# A nanobody against a bacterial TfoX domain

Let's begin with a tyrosine. It sits on a helix of our target, a bacterial TfoX N-terminal domain-containing protein, with two arginines about a turn away. That helix, a second one and the nearby loops form the site our nanobody faces. Every structure and binding effect here is a computer prediction, with nothing measured.

Here is the target: MAYDEALANRVRAALGDTRPVQEKRMFGGLVFMVRGKMCVSVGKERIMCRIDPAIHDAALECKGCRTVIMGGRSYCGYVYIDAEVVRGKRRLDYWVRLALDYNGR

And here is the starting nanobody: QVQLAESGGGLVQPGGSLRLSCSASGGITNFYRMGWYRQAPGKQRELVASITLMIDPTTNYADSVKGRFTISRDNVEKRVYLEMNNLKPEDTAVYYCNAKRGRREYWGQGTQVTVSS

Predicted structure:
């Protein structure tokens, strides 16, 4: 799988142990499943976060955040965040927590 | 239930300044956008300023207040502020705090701002 292992370790730590997490290798990355749903995935140069679709447009105004497009289709509620933008702990924790908050609904 | 409480309104002379504050009860961590609207007698409610509550906040201002008003947020207490400088008689209105969470929109009861000699 083409994903950054160091970044995956950081995401794993940010997710913590508050709920069971399953890790699955899927389409170009490592997917962290929480409560049976995709929560965060890690690729080579980005993470993917599943967030509340209602805040999608506001999220796009943040640094390094863009809509997930697969097979020509845009996915509201799914964003890529560039790995370089989440190099620091504060920004990575923010996006992971935003994904966890949505997942817990 | 979510409640928004405005404060800081009042009577001020032209050229004066006021600072409005809005706080939410019932957990504002889920709001992604907050802002201020105003309504003068006989007019429609209009956006004054808004700010996103994201990690990279962005602001939006009505043209009529650009350069005079500043919206900001307090991450610790989940408050938003509107600093109003060089106030003019046409700024006289009831100012309402607004917050958006998911598809829901919440309004405060409003605070009167009067700019008069």
């Amino acid at each position: 799988m083409a994903y950054d292992e160091a970044l995956a370790n950081r995401v794993r730590a940010a997710l913590g142990d508050t709920r069971p997490v399953q890790e699955k290798r899927m389409f170009g990355g490592l997917v962290f499943m929480v409560r049976g749903k995709m929560c965060v995935s890690v690729g080579k140069e980005r993470i993917m976060c599943r967030i509340d679709p209602a805040i999608h447009d506001a999220a796009l105004e943040c640094k390094g955040c863009r809509t997930v497009i697969m097979g020509g289709r845009s996915y509201c509620g799914y964003v890529y965040i560039d790995a370089e933008v989440v190099r620091g702990k504060r920004r990575l924790d923010y996006w992971v927590r935003l994904a966890l908050d949505y997942n817990g609904r | 239930q979510v409640q928004l409480a405005e404060s800081g309104g009042g009577l001020v002379q032209p050229g004066g300044s006021l600072r409005l504050s809005c706080s939410a009860s019932g957990g504002i961590t889920n709001f992604y956008r907050m802002g201020w609207y105003r309504q003068a007698p006989g007019k429609q409610r209009e956006l004054v300023a808004s700010i996103t509550l994201m990690i990279d906040p962005t602001t939006n201002y009505a043209d009529s207040v650009k350069g005079r008003f500043t919206i900001s947020r307090d991450n610790v207490e989940k408050r938003v502020y509107l600093e109003m400088n060089n106030l003019k008689p046409e700024d006289t209105a009831v100012y309402y705090c607004n917050a958006k969470r998911g598809r829901r929109e919440y309004w405060g009861q409003g605070t009167q701002v009067t700019v008069s000699s």

Numbering runs sequentially along each chain, with no antibody scheme. Our tyrosine is the target's Y94. Both chains have an I55, so I'll say whose I mean. Swaps are always in the nanobody, and each candidate is built from and compared with the baseline, the best design so far.

## The CDR2 loop and the helix around Y94

We start with I55E+G102I. The nanobody's I55, in CDR2, lies against the target's C62, R90, R91 and Y94, and its backbone hydrogen-bonds to Y94. G102, in CDR3, only grazes the target's D52 and A54.

Predicted binding is far weaker, and no reliable complex emerges. Glutamate might seem suited to those arginines, but isoleucine probably uses the greasy parts of their side chains, where a charge fits poorly.

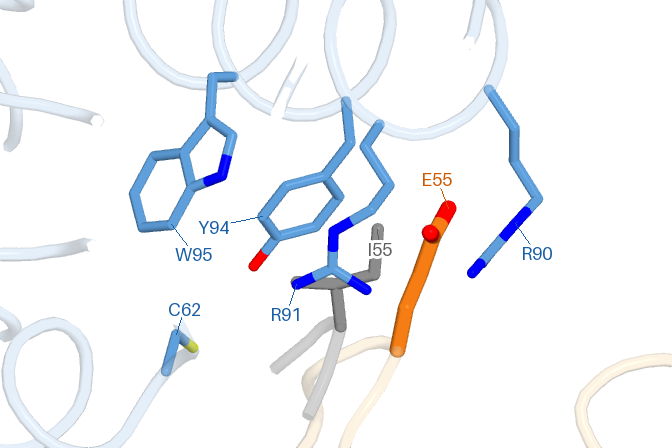
I55E laid onto the baseline pose near target C62, R90, R91 and Y94, with the old side chain gray, the new one orange and target residues blue. Dashes in these pictures mark polar contacts in a single prediction; only those that persist from model to model count as bonds in the text.

Next comes M54H+I55S+D56E+G102S. In CDR2, M54 rests on the target's A58, A59 and C62. D56 touches the target's C62 and K63, hydrogen-bonds to the K63 backbone and forms a salt bridge with R91. Positions 55 and 102 start as before.

This gives much weaker predicted binding, with no dependable pose. Two adjacent hydrophobic side chains turn polar, which plausibly removes much of the nonpolar contact.

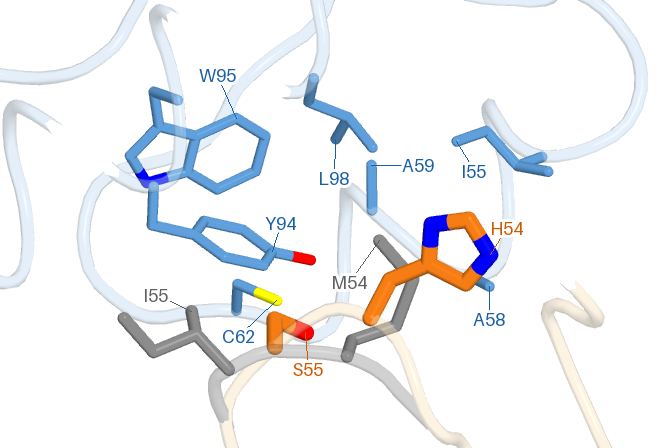
M54H and I55S on the baseline pose, beside target A58, A59, C62 and Y94.

Now take Y32F+D56F. Y32, in CDR1, leans on the target's I55 and A58, while D56 bridges to K63 and R91.

Predicted binding falls sharply, and the placement is uncertain. Phenylalanine cannot make aspartate's side-chain hydrogen bonds or salt bridge. That seems the likelier problem, though Y32 loses its hydroxyl too.

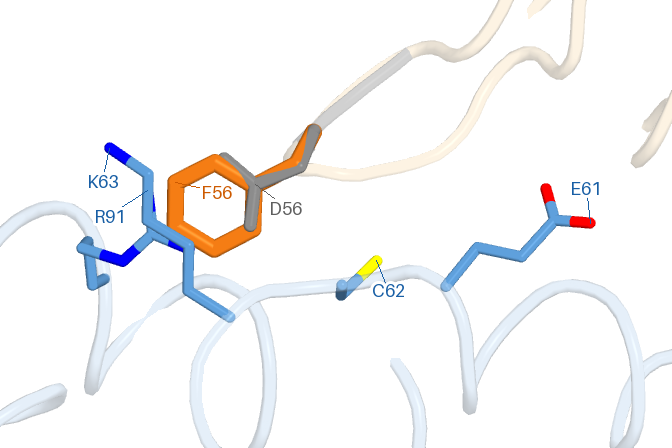
D56F on the baseline pose, near target C62, K63 and R91.

With I55M+R103Y, we change the isoleucine beside Y94 and a CDR3 arginine that just brushes the target's A54.

The candidate is predicted to bind more weakly. M55 keeps R90, R91 and Y94, including the backbone hydrogen bond, but loses C62, while Y103 settles against A54. A flexible, unbranched methionine may fill the space less snugly than isoleucine.

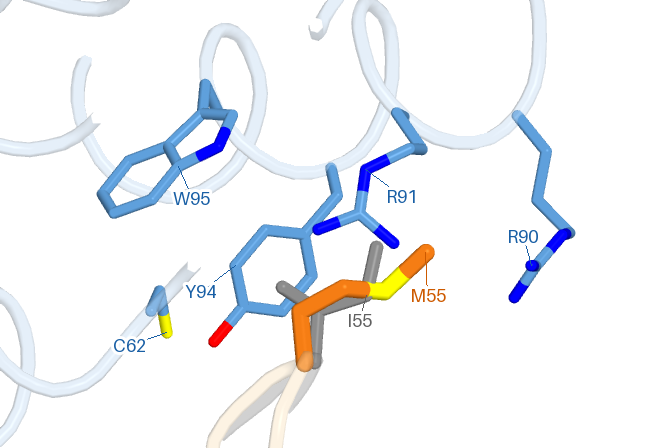
I55M among target C62, R90, R91 and Y94.

## E61 and the flanks of CDR2

Consider T52S+M54L+T58V+R104T. In CDR2, T52 skims the target's A58 and E61, and T58 touches and hydrogen-bonds to E61. M54 covers the patch around A59, and R104, in CDR3, has no lasting contact.

Predicted binding is much weaker. S52 skims only E61, and L54 keeps methionine's partners. V58 still touches E61 without the hydrogen bond, and the nanobody's R33 gains a salt bridge to that glutamate. These contacts don't explain so large a loss.

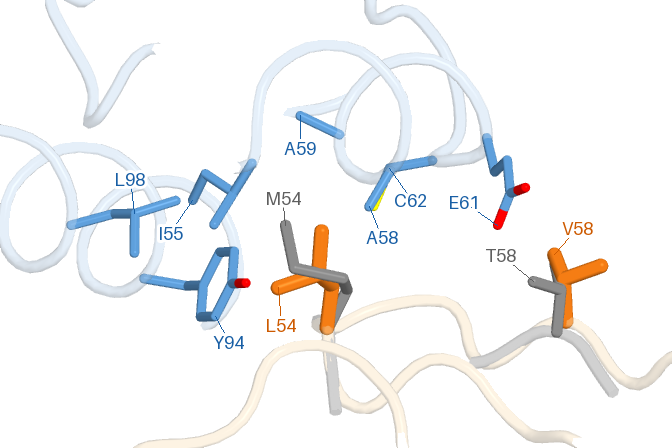
M54L and T58V with target A58, A59, E61 and C62.

In I55T+D56E, we alter the neighbours that together reach from the target's K63 to Y94.

The result is far weaker predicted binding and no trustworthy complex. Threonine keeps the branching but adds polarity, and glutamate keeps the charge but adds length. Either could disturb a closely fitted loop.

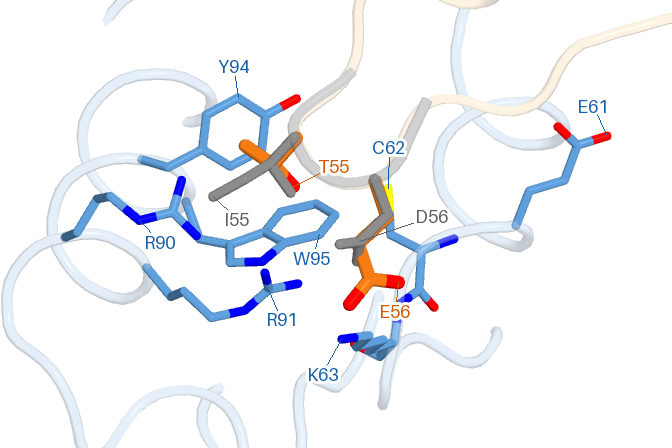
I55T and D56E on the baseline pose, facing target C62, K63, R91 and Y94.

P57G+T58V changes a CDR2 proline with no steady target contact and the threonine bonded to E61.

Here predicted binding is weaker. V58 touches E61 and the R33 salt bridge appears again, but D56 no longer nestles against the target's K63. Exchanging rigid proline for glycine may loosen the loop, even though G57 also stays clear of the target.

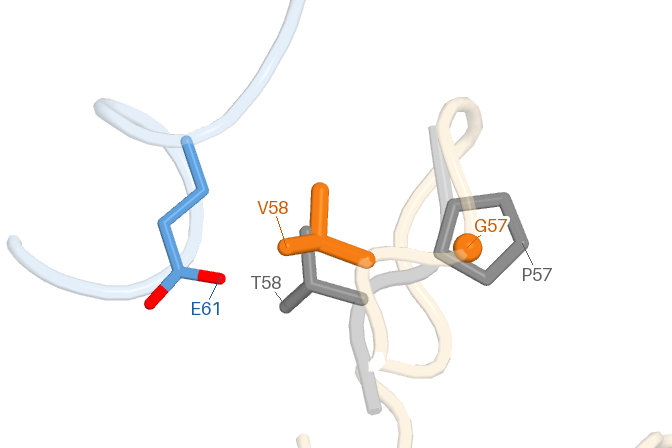
T58V and P57G near target E61.

Our next candidate, I55D+G102N, replaces the isoleucine against Y94 and the glycine near the target's D52.

Predicted binding drops steeply, leaving no convincing pose. As with glutamate, an acid at 55 probably cannot substitute for nonpolar contact, although position 102 changes in both cases.

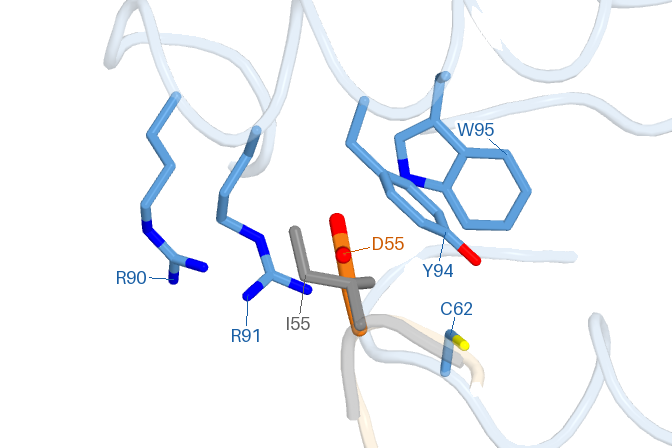
I55D on the baseline pose, near target R90, R91 and Y94.

Then we have T58I+G102R, at the threonine bonded to E61 and the glycine skirting the target's D52 and A54.

It is predicted to bind far more weakly, with no clear docking position. Arginine could in principle pair with D52, but it may need room that glycine leaves unused. The bulkier residue at 58 is another suspect.

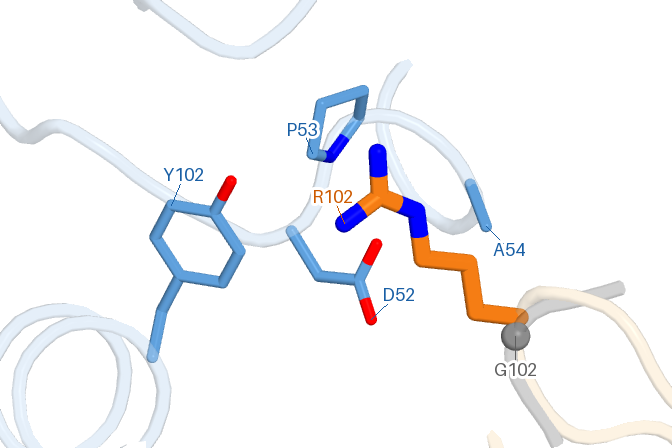
G102R on the baseline pose, beside target D52, P53 and A54.

I55N+T58I takes the CDR2 residues touching the target's Y94 and E61, respectively.

Once more, predicted binding is much weaker and the pose unreliable. Asparagine is neutral, so the difficulty at 55 may extend to polarity generally, but T58I prevents a clean reading.

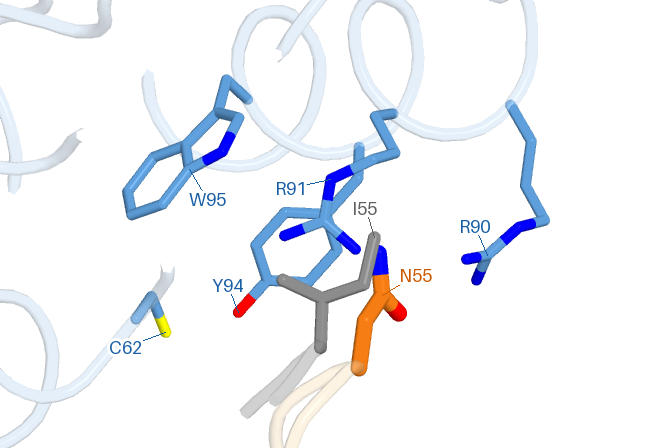
I55N on the baseline pose, among target C62, R90, R91 and Y94.

## CDR1 and the surface from A54 to C62

Let's turn to Y32K+R103H. The tyrosine lies over the target's I55 and A58, and the arginine is just within reach of its A54.

We get much weaker predicted binding, without a credible complex. A flexible, charged lysine is probably a poor replacement for a flat ring on this nonpolar surface.

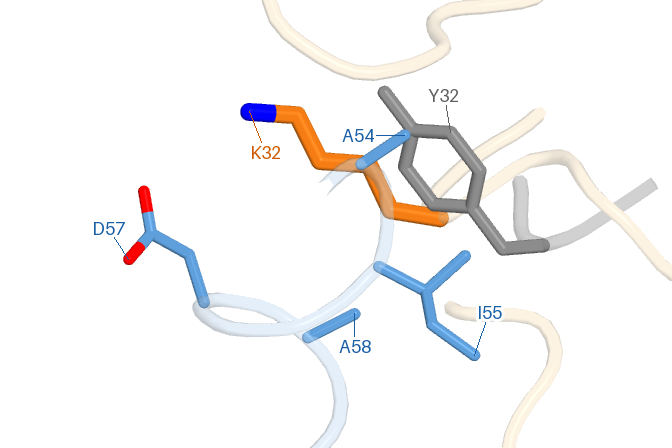
Y32K near target A54, I55, D57 and A58.

T52R+M54L+I55P+R103G changes both hydrophobic CDR2 residues touching the target's C62, along with light contacts to E61 from T52 and to A54 from R103.

Predicted binding weakens greatly, and no pose is secure. Proline restricts the backbone and lacks an amide hydrogen, so it may distort the stretch that bonds to Y94.

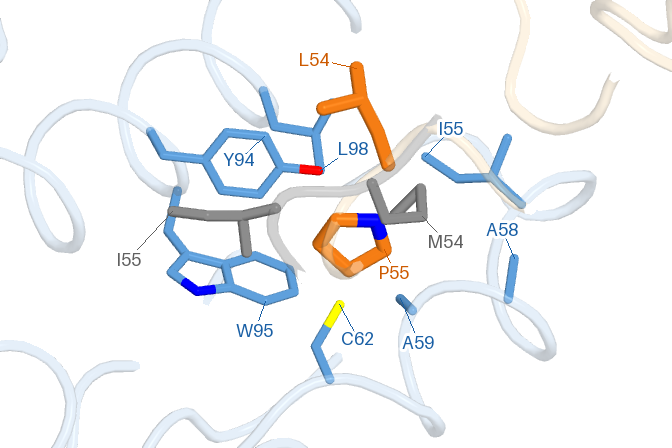
I55P and M54L on the baseline pose, with target A58, A59, C62 and Y94.

In I55G+G102A, the residue against Y94 loses its side chain, and the glycine by the target's A54 gains a methyl group.

Far weaker binding is predicted, with the placement unresolved. Glycine could still offer a backbone hydrogen bond, but it presumably leaves a gap where isoleucine sat.

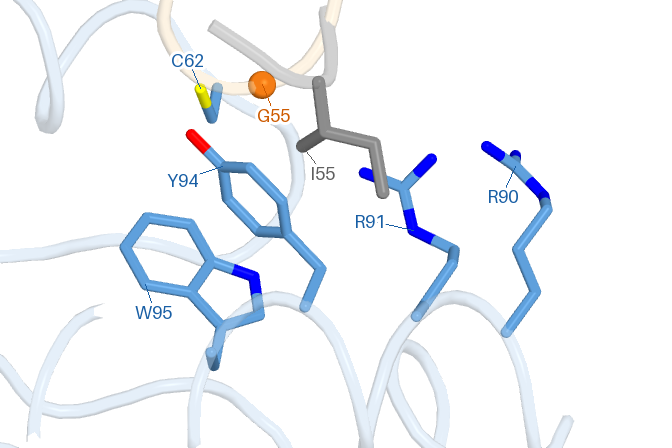
I55G on the baseline pose, opposite target C62, R91 and Y94.

Now try I55L+D56E+G102R+R103E. The first pair spans the target's C62, K63, R90, R91 and Y94, and the second lightly meets its D52 and A54.

Predicted binding is again far weaker, and no reliable arrangement appears. Leucine and glutamate preserve the chemistry but change the shape, which may matter here. With CDR3 altered too, we can't assign the blame.

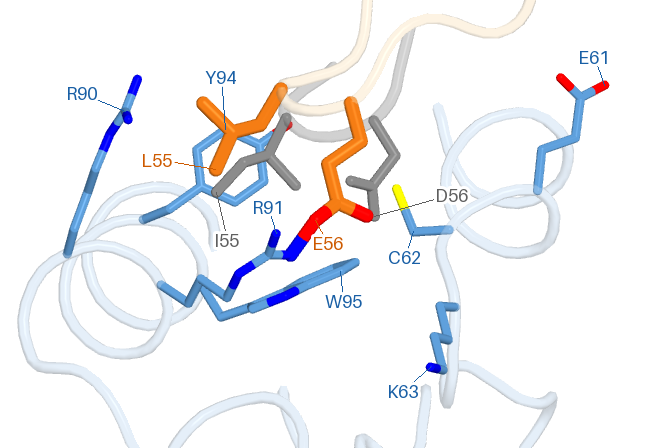
I55L and D56E with target C62, K63, R91 and Y94.

Y32H+T52S+M54L+T58V combines the ring over the target's I55 and A58 with CDR2 residues along A58, A59, E61 and C62.

This one comes out with weaker predicted binding. H32 touches the target's I55 but misses A58. S52 grazes E61, V58 touches it, R33 bridges to it, and L54 keeps methionine's contacts. Leucine may fit less well despite those contacts, but nothing isolates it.

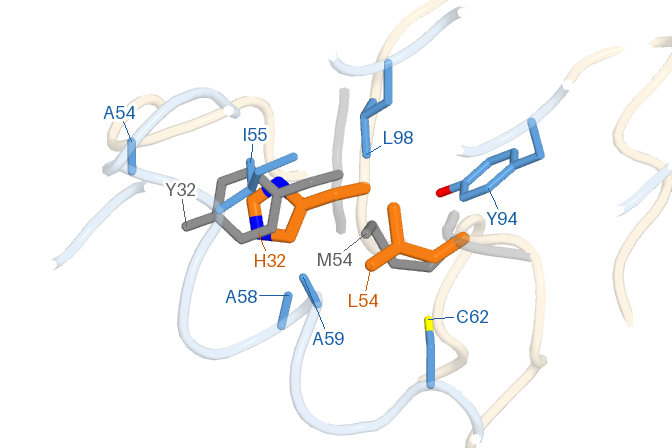
M54L and Y32H beside target I55, A58, A59 and C62.

With T52I+I55V, we enlarge the residue skimming the target's A58 and E61 and shorten the one against Y94.

Predicted binding is far weaker. I52 presses on E61. V55 touches the target's C62, R91, Y94 and W95, with backbone hydrogen bonds to R90 and Y94. M54 reaches Y94, and D56 gains a salt bridge to R90 but loses C62 and K63. The loop seems to shift toward the Y94 helix, and its new contacts apparently don't repay the lost ones.

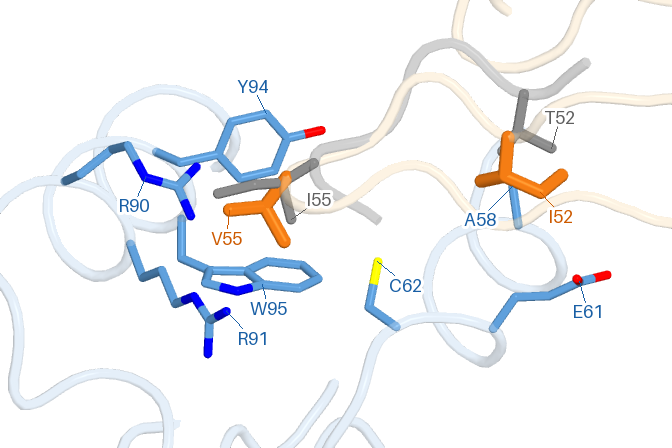
I55V and T52I with target E61, C62, R90, Y94 and W95.

## CDR3 and the surrounding loops

Next is T52S+T58V+R101Y+E105N. The threonines sit by the target's E61, with T58 hydrogen-bonded to it. Neither R101 nor E105, both in CDR3, contacts the target steadily.

Predicted binding is stronger, and this becomes the baseline. Y101 hydrogen-bonds to the target's D52 and R105, as a hydroxyl that both donates and accepts can. S52 grazes E61, V58 touches it, R33 bridges to it, and N105 stays clear. Since T52S, T58V and that bridge also occur in weaker candidates, Y101 is an attractive explanation, though unproven.

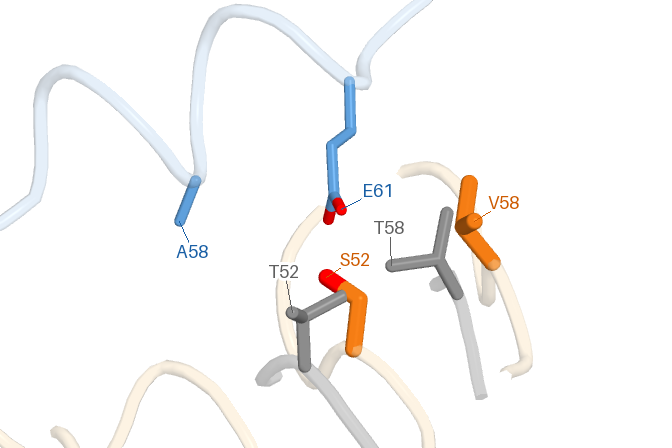
T58V and T52S near target A58 and E61.

On that baseline we make I28T+Y32H, both in CDR1. I28 has no persistent contact, and Y32 lies against the target's I55 and A58.

The pair gives stronger predicted binding and is carried forward. T28 stays off the target, and this time H32 keeps both partners. Y101 now also meets the target's I55, while V58 loses E61. The smaller ring may make room for Y101, which could explain why Y32H fares differently here, but I28T may contribute too.

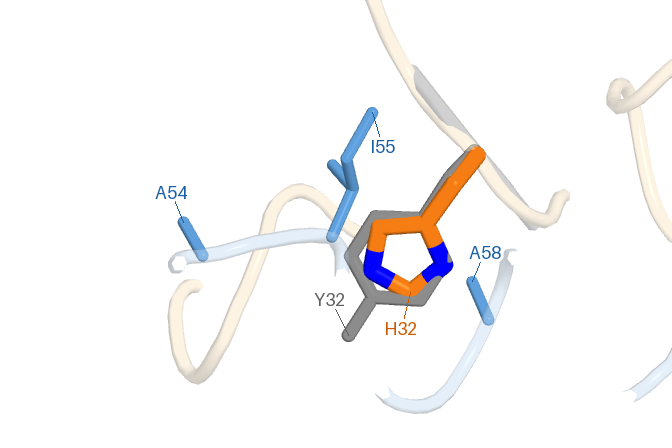
Y32H beside target A54, I55 and A58.

Now consider T29S+M54G+R104V+N105S. Of these nanobody residues, only M54 holds steady contacts, with the target's A58, A59 and C62.

Predicted binding becomes much weaker, so the baseline stands. G54 leaves that patch and only brushes Y94, and the nanobody's I55 loses its backbone hydrogen bond. The other new residues remain out of contact. Methionine probably both covers the patch and positions its neighbour.

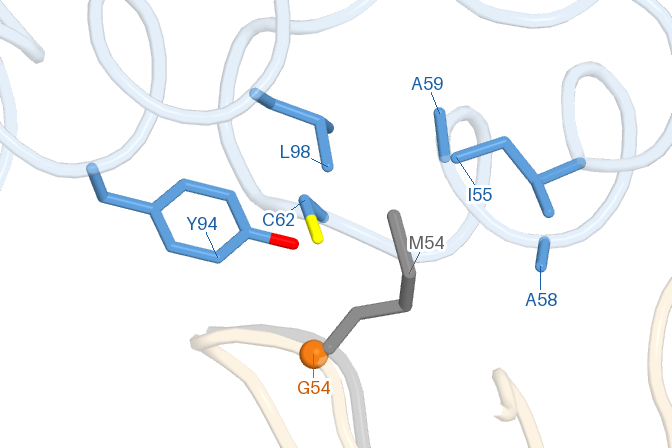
M54G near target A58, A59, C62 and Y94.

## What this target wants

The best design carries I28T+Y32H+T52S+T58V+R101Y+E105N. Its predicted binding is far stronger than the start's, and its interface is modelled with confidence.

Its sequence is: QVQLAESGGGLVQPGGSLRLSCSASGGTTNFHRMGWYRQAPGKQRELVASISLMIDPVTNYADSVKGRFTISRDNVEKRVYLEMNNLKPEDTAVYYCNAKYGRRNYWGQGTQVTVSS

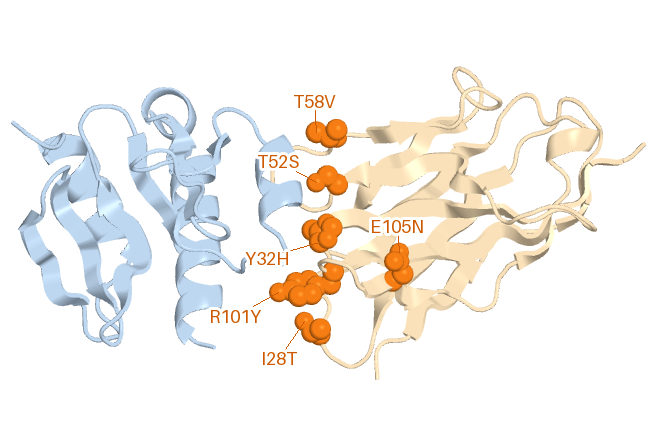
The final complex, with the target pale blue, the nanobody pale orange and side chains that differ from the start as orange spheres.

The predictions favor keeping the nanobody's CDR2 core. That means methionine at 54 over the target's A58, A59 and C62, isoleucine at 55 against C62, R90, R91 and Y94, and a short acid at 56 linking K63 and R91. Every candidate altering this core has weaker predicted binding, though always with other swaps present.

Around the core, they favor histidine at 32 over the target's I55 and A58, arginine at 33 paired with E61, and tyrosine at 101 reaching the target's D52, I55 and R105. The threonine hydrogen bond from position 58 appears dispensable in that setting.

They argue against polar residues, glycine or proline at 55, and against assuming that a similar side chain will do at 54, 55 or 56. More tentatively, leave P57 and G102 in place. The modelled target prefers a closely fitted, largely hydrophobic centre, with polar partners at its edges.